User: The target is an ANTAR domain-containing protein from Streptomyces hirsutus.

Target sequence: MGCAAGPAVDRARGLLMAAHGCDSDTAWLILREASRLSGAPLRTVAAAVTTDADRAGPRPPEEVRKALVTALAHHLRPPRAGTDPKGADPGTPHR

Starting nanobody, numbered sequentially along the chain: DVQLVESGGGLVQPGGSLRLSCAASESISSIYYIAWYRQGPGEQRELVAVILDTGGTMYADSVKGRFTISRDNAKNMVYLLMSNLRPEDTAVYYCNRLFGGPWGQGTQVTVSS

Co-folded model of the target and the binder:
């Protein structure tokens, strides 16, 4: 027993961190968003990651695979709009 | 483990084009995701493009509209066609499976006049 994540999700998080250099929170957000987008349980999304990494196990549903790619794109892009105005000037005062 | 070997890098002028190749040691038809990454000097490796086994694609915003990823399952090849190259595209480019696999040596792309 531990976190609600379980061993499969923990391993998938580690694989994401290793493959993409993201932190643990970002890896978690990727898995959760992929679960939300695909409608699949978190463990199923995690299995899709580990199945690809291990090249073993059942082929994940295409919707899960697409959701993973979409979530990666959402959470691994460089800092952009939504946090600071398009003004990348560091000296711009908050508004 | 499938071995993925990068090639096609070189020195190119701004605005130029290059096609990178990723040769696989075995059939790629069962590999669900293949991706190109790049790592510039002093930077973290970043995801550039992904192609699914079904042909779907994703691109980082910084390269969207300039780069095209494609795959040829019959030749066990994945390509990254890079157009309108900029100095900030200078990096070592790697291909790998999206969720695992060892990193290759990469192929250097240098965009400079």
């Amino acid at each position: 027993m531990g976190c609600a994540a379980g061993p499969a999700v923990d391993r998938a998080r580690g694989l994401l961190m290793a493959a993409h250099g993201c932190d643990s929170d970002t890896a978690w957000l990727i898995l959760r968003e992929a679960s939300r987008l695909s409608g699949a349980p978190l463990r199923t999304v995690a299995a899709a990651v580990t199945t690809d990494a291990d090249r073993a196990g059942p082929r994940p549903p295409e919707e899960v695979r697409k959701a993973l790619v979409t979530a990666l794109a959402h959470h691994l892009r460089p800092p952009r709009a939504g946090t600071d105005p398009k003004g990348a000037d560091p000296g711009t005062p908050h508004r | 483990d499938v071995q993925l070997v990068e090639s096609g890098g070189g020195l190119v002028q701004p605005g130029g084009s290059l096609r990178l190749s990723c040769a696989a040691s075995e059939s790629i038809s069962s590999i669900y995701y293949i991706a190109w990454y790049r790592q510039g000097p002093g930077e973290q490796r970043e995801l550039v493009a992904v192609i699914l086994d079904t042909g779907g694609t994703m691109y980082a915003d910084s390269v969207k509209g300039r780069f095209t990823i494609s795959r040829d399952n019959a030749k066990n090849m994945v390509y990254l066609l890079m157009s309108n190259l900029r100095p900030e595209d200078t990096a070592v480019y790697y291909c790998n499976r999206l969720f695992g696999g060892p990193w290759g040596q990469g192929t250097q792309v240098t965009v400079s006049s």

Reply: Nothing here is measured in the lab, as all structures and outcomes are computed predictions.

User: The first design combines D53E and F99N. The binder's Asp53, in CDR2, forms salt bridges with target Arg59 and Arg65. Its Phe99, in CDR3, rests against target Leu16, Val49, Asp52, Leu68 and Leu72, with a backbone hydrogen bond to Asp52. Is the pair favourable for binding?

Reply: No, it is predicted to be very unfavourable, so the start remains the running best. No reliable pose emerges. A polar amide may suit that largely hydrophobic patch poorly, but this design alone cannot separate the changes.

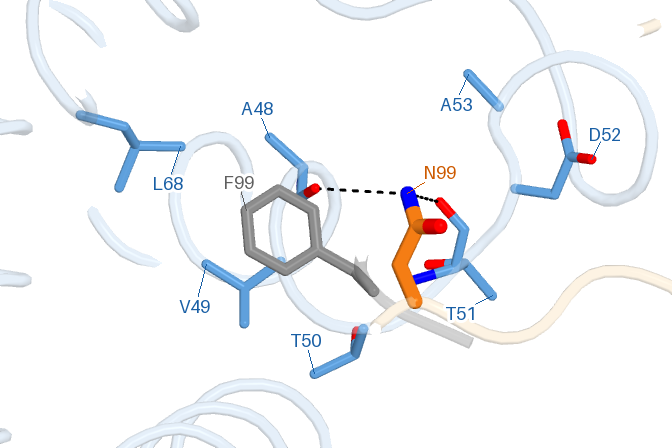
F99N near target Val49, Asp52 and Leu68, with the old side chain gray, the new one orange and target residues blue. In every panel, a dashed line is a polar contact in that particular model; a bond that most other predictions lack is treated as absent in the text.

User: If D53Y, replacing that same arginine-pairing aspartate, were the only difference from the running best, would binding remain the same?

Reply: No, predicted binding decreases, and the binder's placement becomes uncertain. Tyrosine is bulky and uncharged, so it probably cannot replace a carboxylate between the target's arginines.

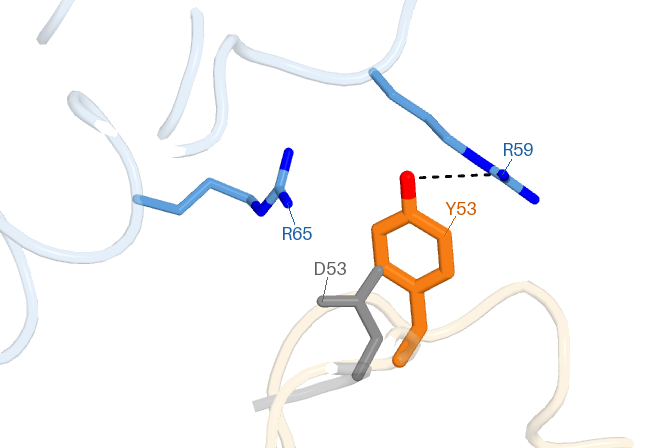
D53Y with target Arg59 and Arg65.

User: Which way does D53E alone, at those same salt bridges, shift affinity?

Reply: Neither way; predicted affinity is about unchanged, and Asp53 stays. Glutamate still pairs with target Arg59 and Arg65, so charge seems to matter more than length. This also points to F99N as the likely problem in the first design.

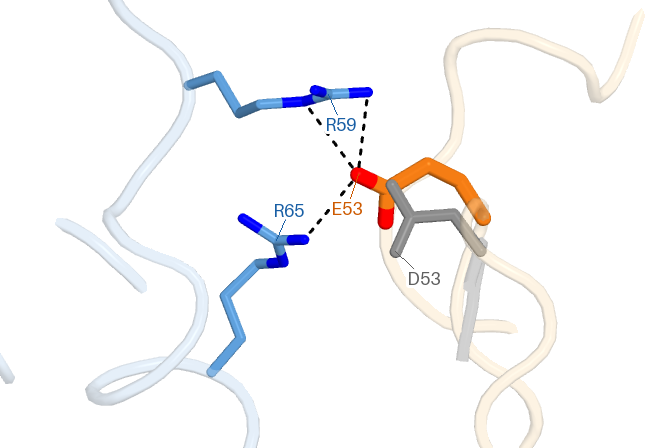
D53E with target Arg59 and Arg65.

User: The binder's Leu98, in CDR3, touches target Leu72 and hydrogen-bonds through its backbone to His20. Could L98R give a tighter hold?

Reply: No, a looser hold is predicted. There is no dependable pose to inspect, but a long, charged side chain is plausibly a poor partner for the target's hydrophobic Leu72.

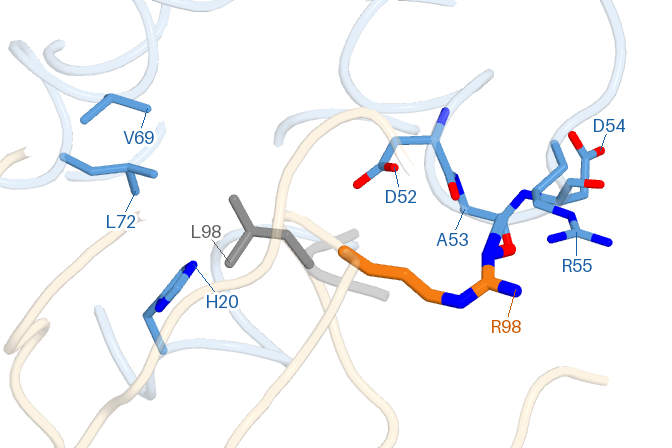
L98R near target His20, Val69 and Leu72.

User: Does L98I, at the same spot by target His20 and Leu72, favour binding or disfavour it?

Reply: Neither, according to the prediction, so Leu98 stays. Isoleucine keeps the same contacts, although the neighbouring Phe99 loses its backbone hydrogen bond to target Asp52. Another aliphatic side chain of the same size seems acceptable.

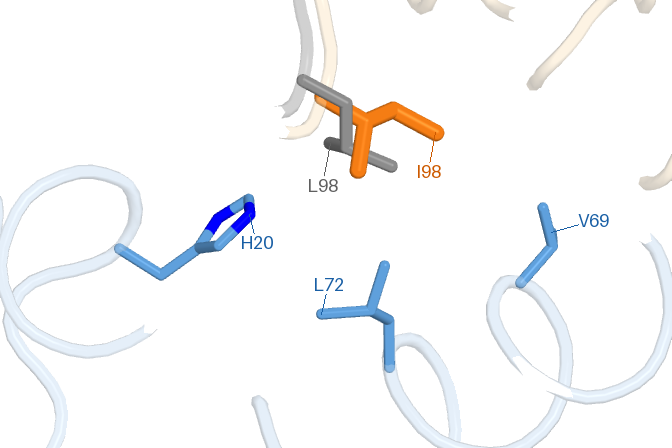
L98I with target His20, Val69 and Leu72.

User: The binder's Leu52, in CDR2, only grazes target Arg65, Lys66 and Val69. Is L52F a favourable change?

Reply: Yes, it is predicted to be strongly favourable, and this becomes the running best. Phe52 lies against Glu62, Arg65, Lys66 and Val69 on a target helix. The binder's Tyr32 also gains hydrogen bonds with target Arg59 and Arg65, and its Leu47 reaches target Ala73. The broad ring probably covers the valine and the nonpolar stems of the charged residues better than leucine does.

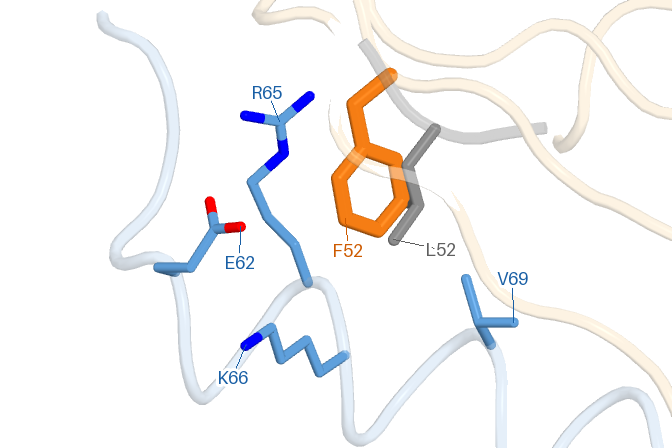
L52F with target Glu62, Arg65, Lys66 and Val69.

User: The binder's Tyr33, in CDR1, leans on target Asp52 and Arg65. With Y33Q as the only difference, would binding remain the same?

Reply: No, predicted binding increases, and Y33Q joins L52F in the running best. Gln33 hydrogen-bonds to target Asp52 and Arg65, while the binder's Phe52 loses touch with target Glu62. An amide can both donate and accept hydrogen bonds, which likely suits these oppositely charged neighbours.

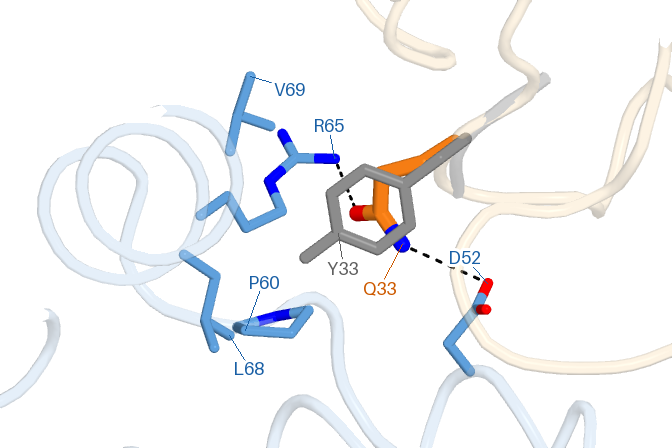
Y33Q with target Asp52, Arg65 and Val69.

User: The binder's Ser30, in CDR1, just brushes target Arg55. In which direction does S30N move affinity?

Reply: Neither; expected affinity is about the same, and the change is not kept. Asn30 makes no lasting contact with the target, and the serine probably has little to lose.

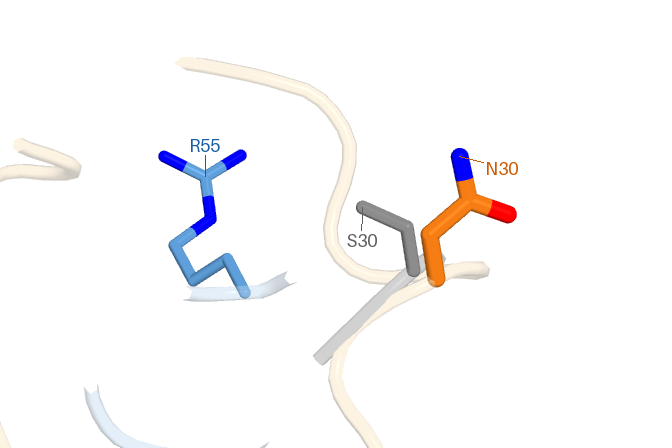
S30N near target Arg55.

User: The binder's Arg97, in CDR3, hydrogen-bonds to the backbone of target Asp52 and Ala53 and lies against the like-charged Arg55. Leu98 still meets target His20 and Leu72. Could R97E with L98I tighten the hold?

Reply: No, the modelled hold is much looser. Glu97 forms a salt bridge with target Arg55 but gives up the backbone hydrogen bonds. Ile98 keeps His20 and loses Leu72, and the binder's Tyr32 trades its contacts with target Thr51, Pro58 and the Arg59 backbone for one with Asp52. Since L98I alone is neutral on the starting design, R97E is the likelier cause: glutamate cannot donate hydrogen bonds to backbone carbonyls as arginine can.

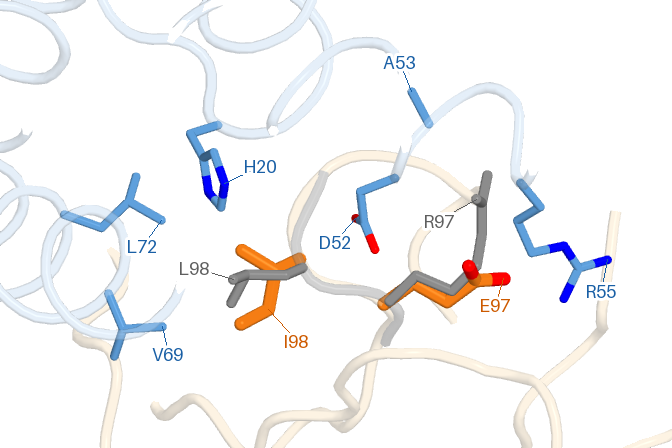
R97E and L98I with target His20, Asp52, Ala53, Arg55 and Leu72.

User: Does S30A, removing the hydroxyl from the serine that skims target Arg55, favour binding or disfavour it?

Reply: Neither, it seems from the prediction, and Ser30 stays. Alanine, like asparagine, finds no steady partner, suggesting that this position contributes little.

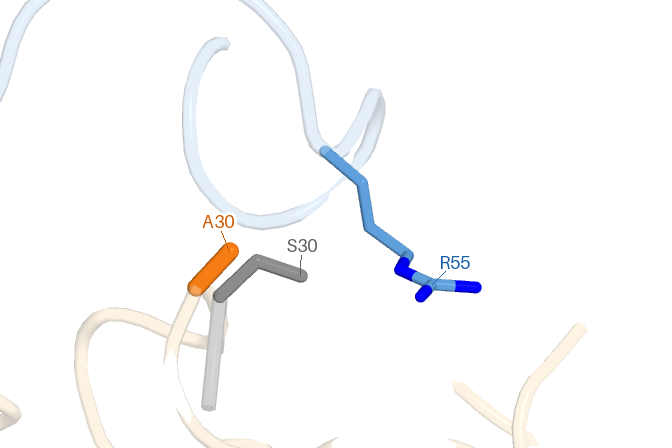
S30A near target Arg55.

User: The binder's Ile34, in CDR1, has no regular target contact, while its Phe52 covers target Arg65, Lys66 and Val69. Is I34M with F52L favourable?

Reply: No, the pair is predicted to be unfavourable. Met34 also stays clear of the target. Leu52 touches Glu62 and Arg65 but loses Lys66 and Val69, and the binder's Leu47 leaves target Ala73. Losing the ring is a plausible reason, though methionine could also have an effect within the nanobody.

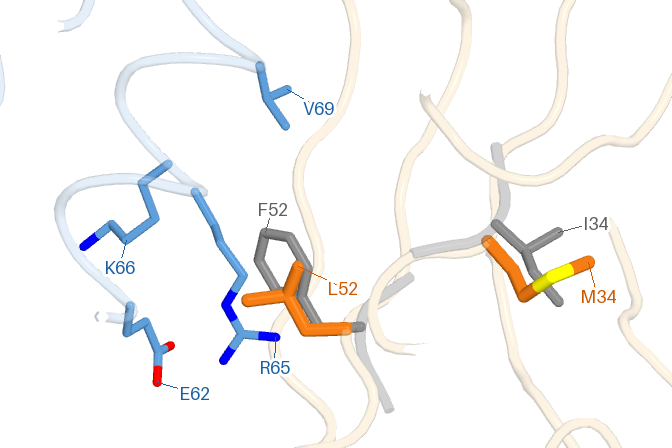
I34M and F52L, with target Glu62, Arg65, Lys66 and Val69.

User: If only L98H were made, at the leucine next to target His20 and Leu72, would binding remain the same?

Reply: No, computed binding decreases. His98 keeps those contacts and adds target Val69. Elsewhere, however, the binder's Gln33 loses its hydrogen bond to target Arg65, and its Tyr32 and Leu47 let go of target Pro58 and Ala73. A polar ring on this hydrophobic surface may nudge the binder out of position.

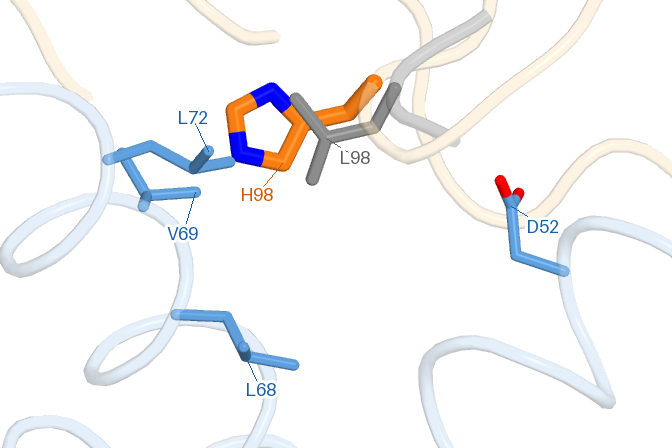
L98H with target Asp52, Leu68, Val69 and Leu72.

User: The binder's Ser27, in CDR1, makes only glancing contact with target Arg55. Which way does S27T shift affinity?

Reply: Neither way; predicted affinity stays about level, so Ser27 remains. Thr27 has no persistent target contact, and its extra methyl group probably has nothing to press against.

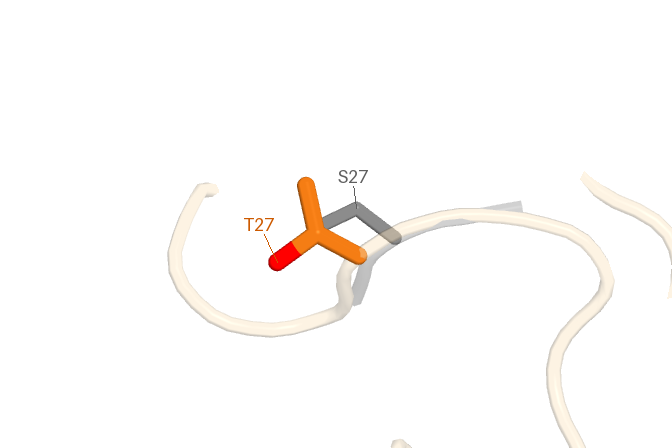
S27T, with no target residue close enough to be drawn.

User: In the binder's CDR2, Thr54 touches target Arg59, and Phe52 sits on Arg65, Lys66 and Val69. Could F52L with T54A give a tighter hold?

Reply: No, a far looser hold is predicted. Leu52 only skims target Glu62, Arg65 and Lys66, and Ala54 loses Arg59. The binder's Leu47 again leaves target Ala73, and its Trp103 loses a hydrogen bond to the backbone of target Ala19. Shrinking both side chains likely leaves CDR2 poorly seated, though their shares cannot be separated.

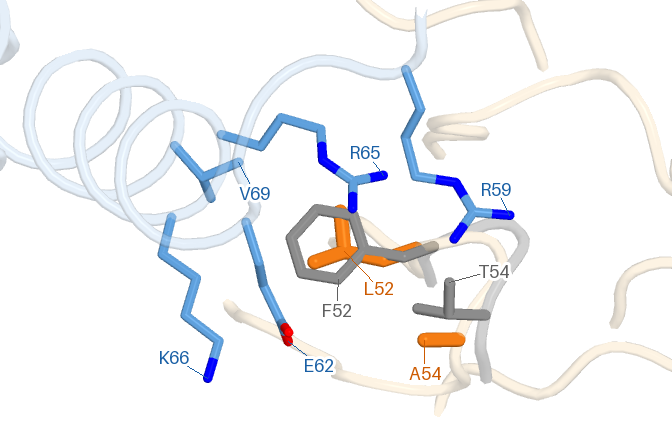
F52L and T54A with target Arg59, Glu62, Arg65, Lys66 and Val69.

User: The binder's Tyr32, in CDR1, nestles against target Thr51, Pro58, Arg59 and Pro60. It hydrogen-bonds to the backbone of Gly57 and Arg59, and through its own backbone to Arg65. Does Y32I favour binding or disfavour it when paired with F52R, which replaces the ring on target Arg65, Lys66 and Val69?

Reply: The pair heavily disfavours it in the prediction. Ile32 touches only target Arg65. Arg52 forms a salt bridge with target Glu62 but sits near the like-charged Arg65, which no longer hydrogen-bonds to the binder's Gln33. Either change could be costly, since isoleucine lacks tyrosine's reach and hydroxyl, and arginine adds positive charge to a basic patch.

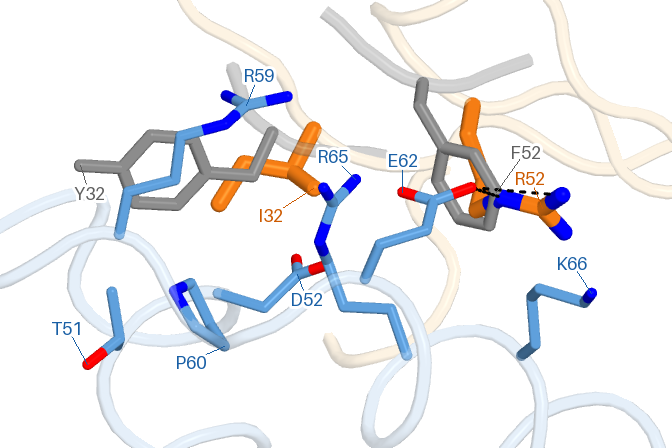
Y32I and F52R with target Thr51, Arg59, Pro60, Glu62 and Arg65.

User: In CDR3, the binder's Phe99 contacts target Leu16, Val49, Asp52, Leu68 and Leu72, with its backbone bonded to Asp52, while Gly101 has no steady partner. Is F99A with G101T favourable?

Reply: Yes, it is predicted to be favourable, and both changes enter the running best. Ala99 gives up the ring's contacts but keeps the backbone hydrogen bond and touches target Ala53. Thr101 meets target Ala19. The binder's Leu98 gains packing and a backbone hydrogen bond with target Asp52, and its Val2 reaches target Arg55. CDR3 may settle more closely with this pair, but neither change can be credited alone.

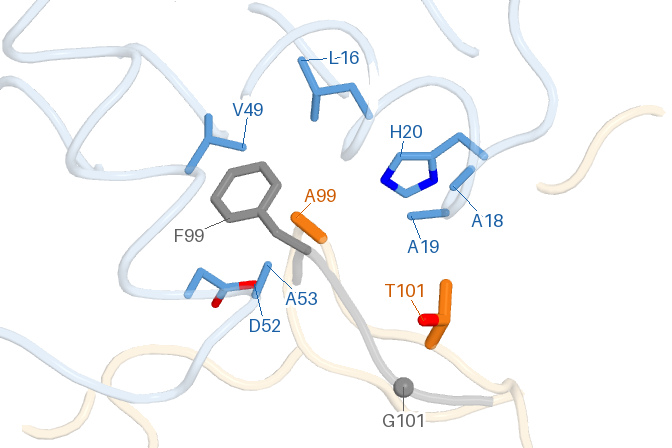
F99A and G101T with target Leu16, Ala19, Val49, Asp52 and Ala53.

User: The binder's Asp53 still pairs with target Arg59 and Arg65. With D53S as the only difference, would binding remain the same?

Reply: No, it is expected to decrease. Ser53 makes no stable contact, and the binder's Tyr32 loses its backbone hydrogen bond to target Arg65. With glutamate tolerated and both tyrosine and serine worse, negative charge appears to be what matters.

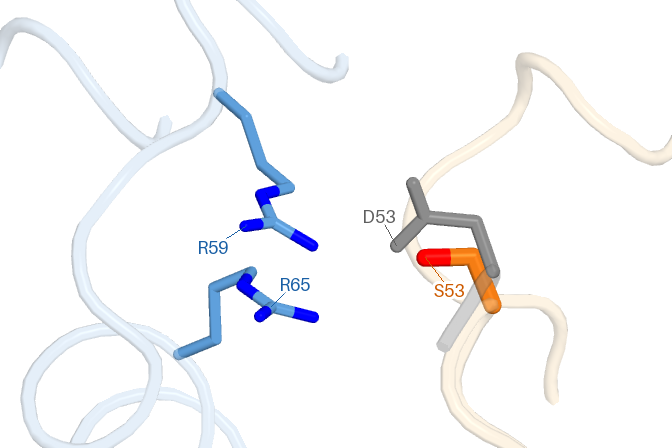
D53S with target Arg59 and Arg65.

User: The binder's Glu26, in CDR1, forms a salt bridge with target Arg55. In which direction does E26D shift affinity?

Reply: Neither; modelled affinity is about unchanged, so Glu26 stays. Asp26 keeps the salt bridge, probably because the flexible arginine can accommodate a shorter partner.

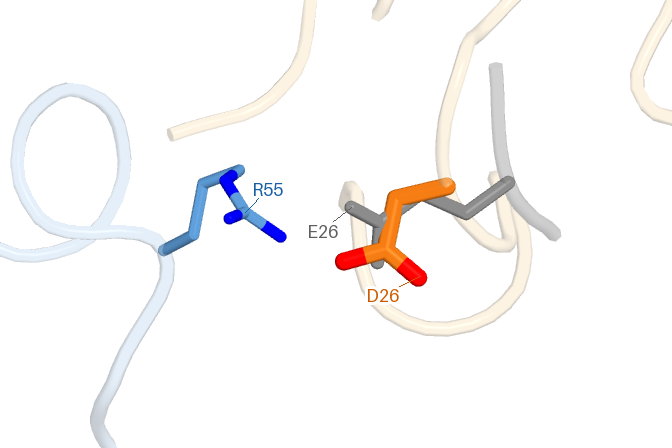
E26D with target Arg55.

User: Which design is best overall, and what does this target want from a binder?

Reply: The best carries Y33Q, L52F, F99A and G101T. It has a confidently modelled interface and is predicted to bind far better than the start.

Its sequence: DVQLVESGGGLVQPGGSLRLSCAASESISSIYQIAWYRQGPGEQRELVAVIFDTGGTMYADSVKGRFTISRDNAKNMVYLLMSNLRPEDTAVYYCNRLAGTPWGQGTQVTVSS

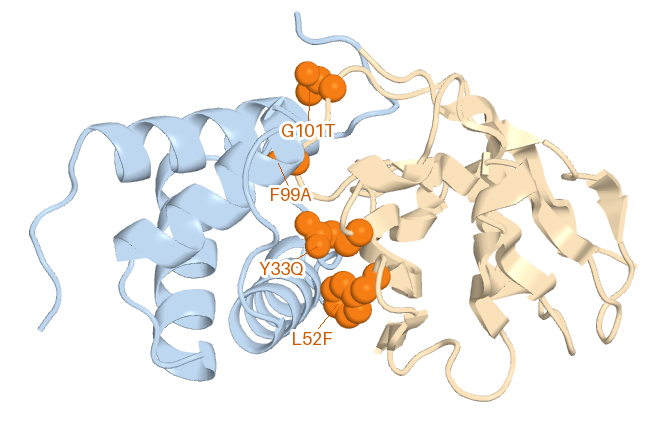
The whole final complex, with the target pale blue, the binder pale orange and side chains that differ from the start as orange spheres.

In CDR2, the predictions favour an aromatic ring at binder position 52, over target Arg65, Lys66 and Val69, and an acid at 53 for target Arg59 and Arg65. In CDR1, they favour Gln33 hydrogen-bonding to target Asp52, and support keeping Tyr32 against the target loop from Gly57 to Pro60, though it is only replaced alongside another change. Either acid serves at 26, while the small swaps at 27 and 30 make little difference.

In CDR3, they favour Arg97 bonding to the backbone of target Asp52 and Ala53, an aliphatic residue at 98 by target Leu72, and Ala99 together with Thr101. Framework residues complete the interface, including Leu47 on target Val69 and Leu72, and Trp103 on target Ala19 and His20.

The predictions argue against uncharged residues at 53, arginine or histidine at 98, giving up the ring at 52, and probably asparagine at 99. They also caution against chasing a salt bridge at the cost of existing contacts, since the designs with Glu97 and Arg52 each gain one yet are predicted to bind far worse.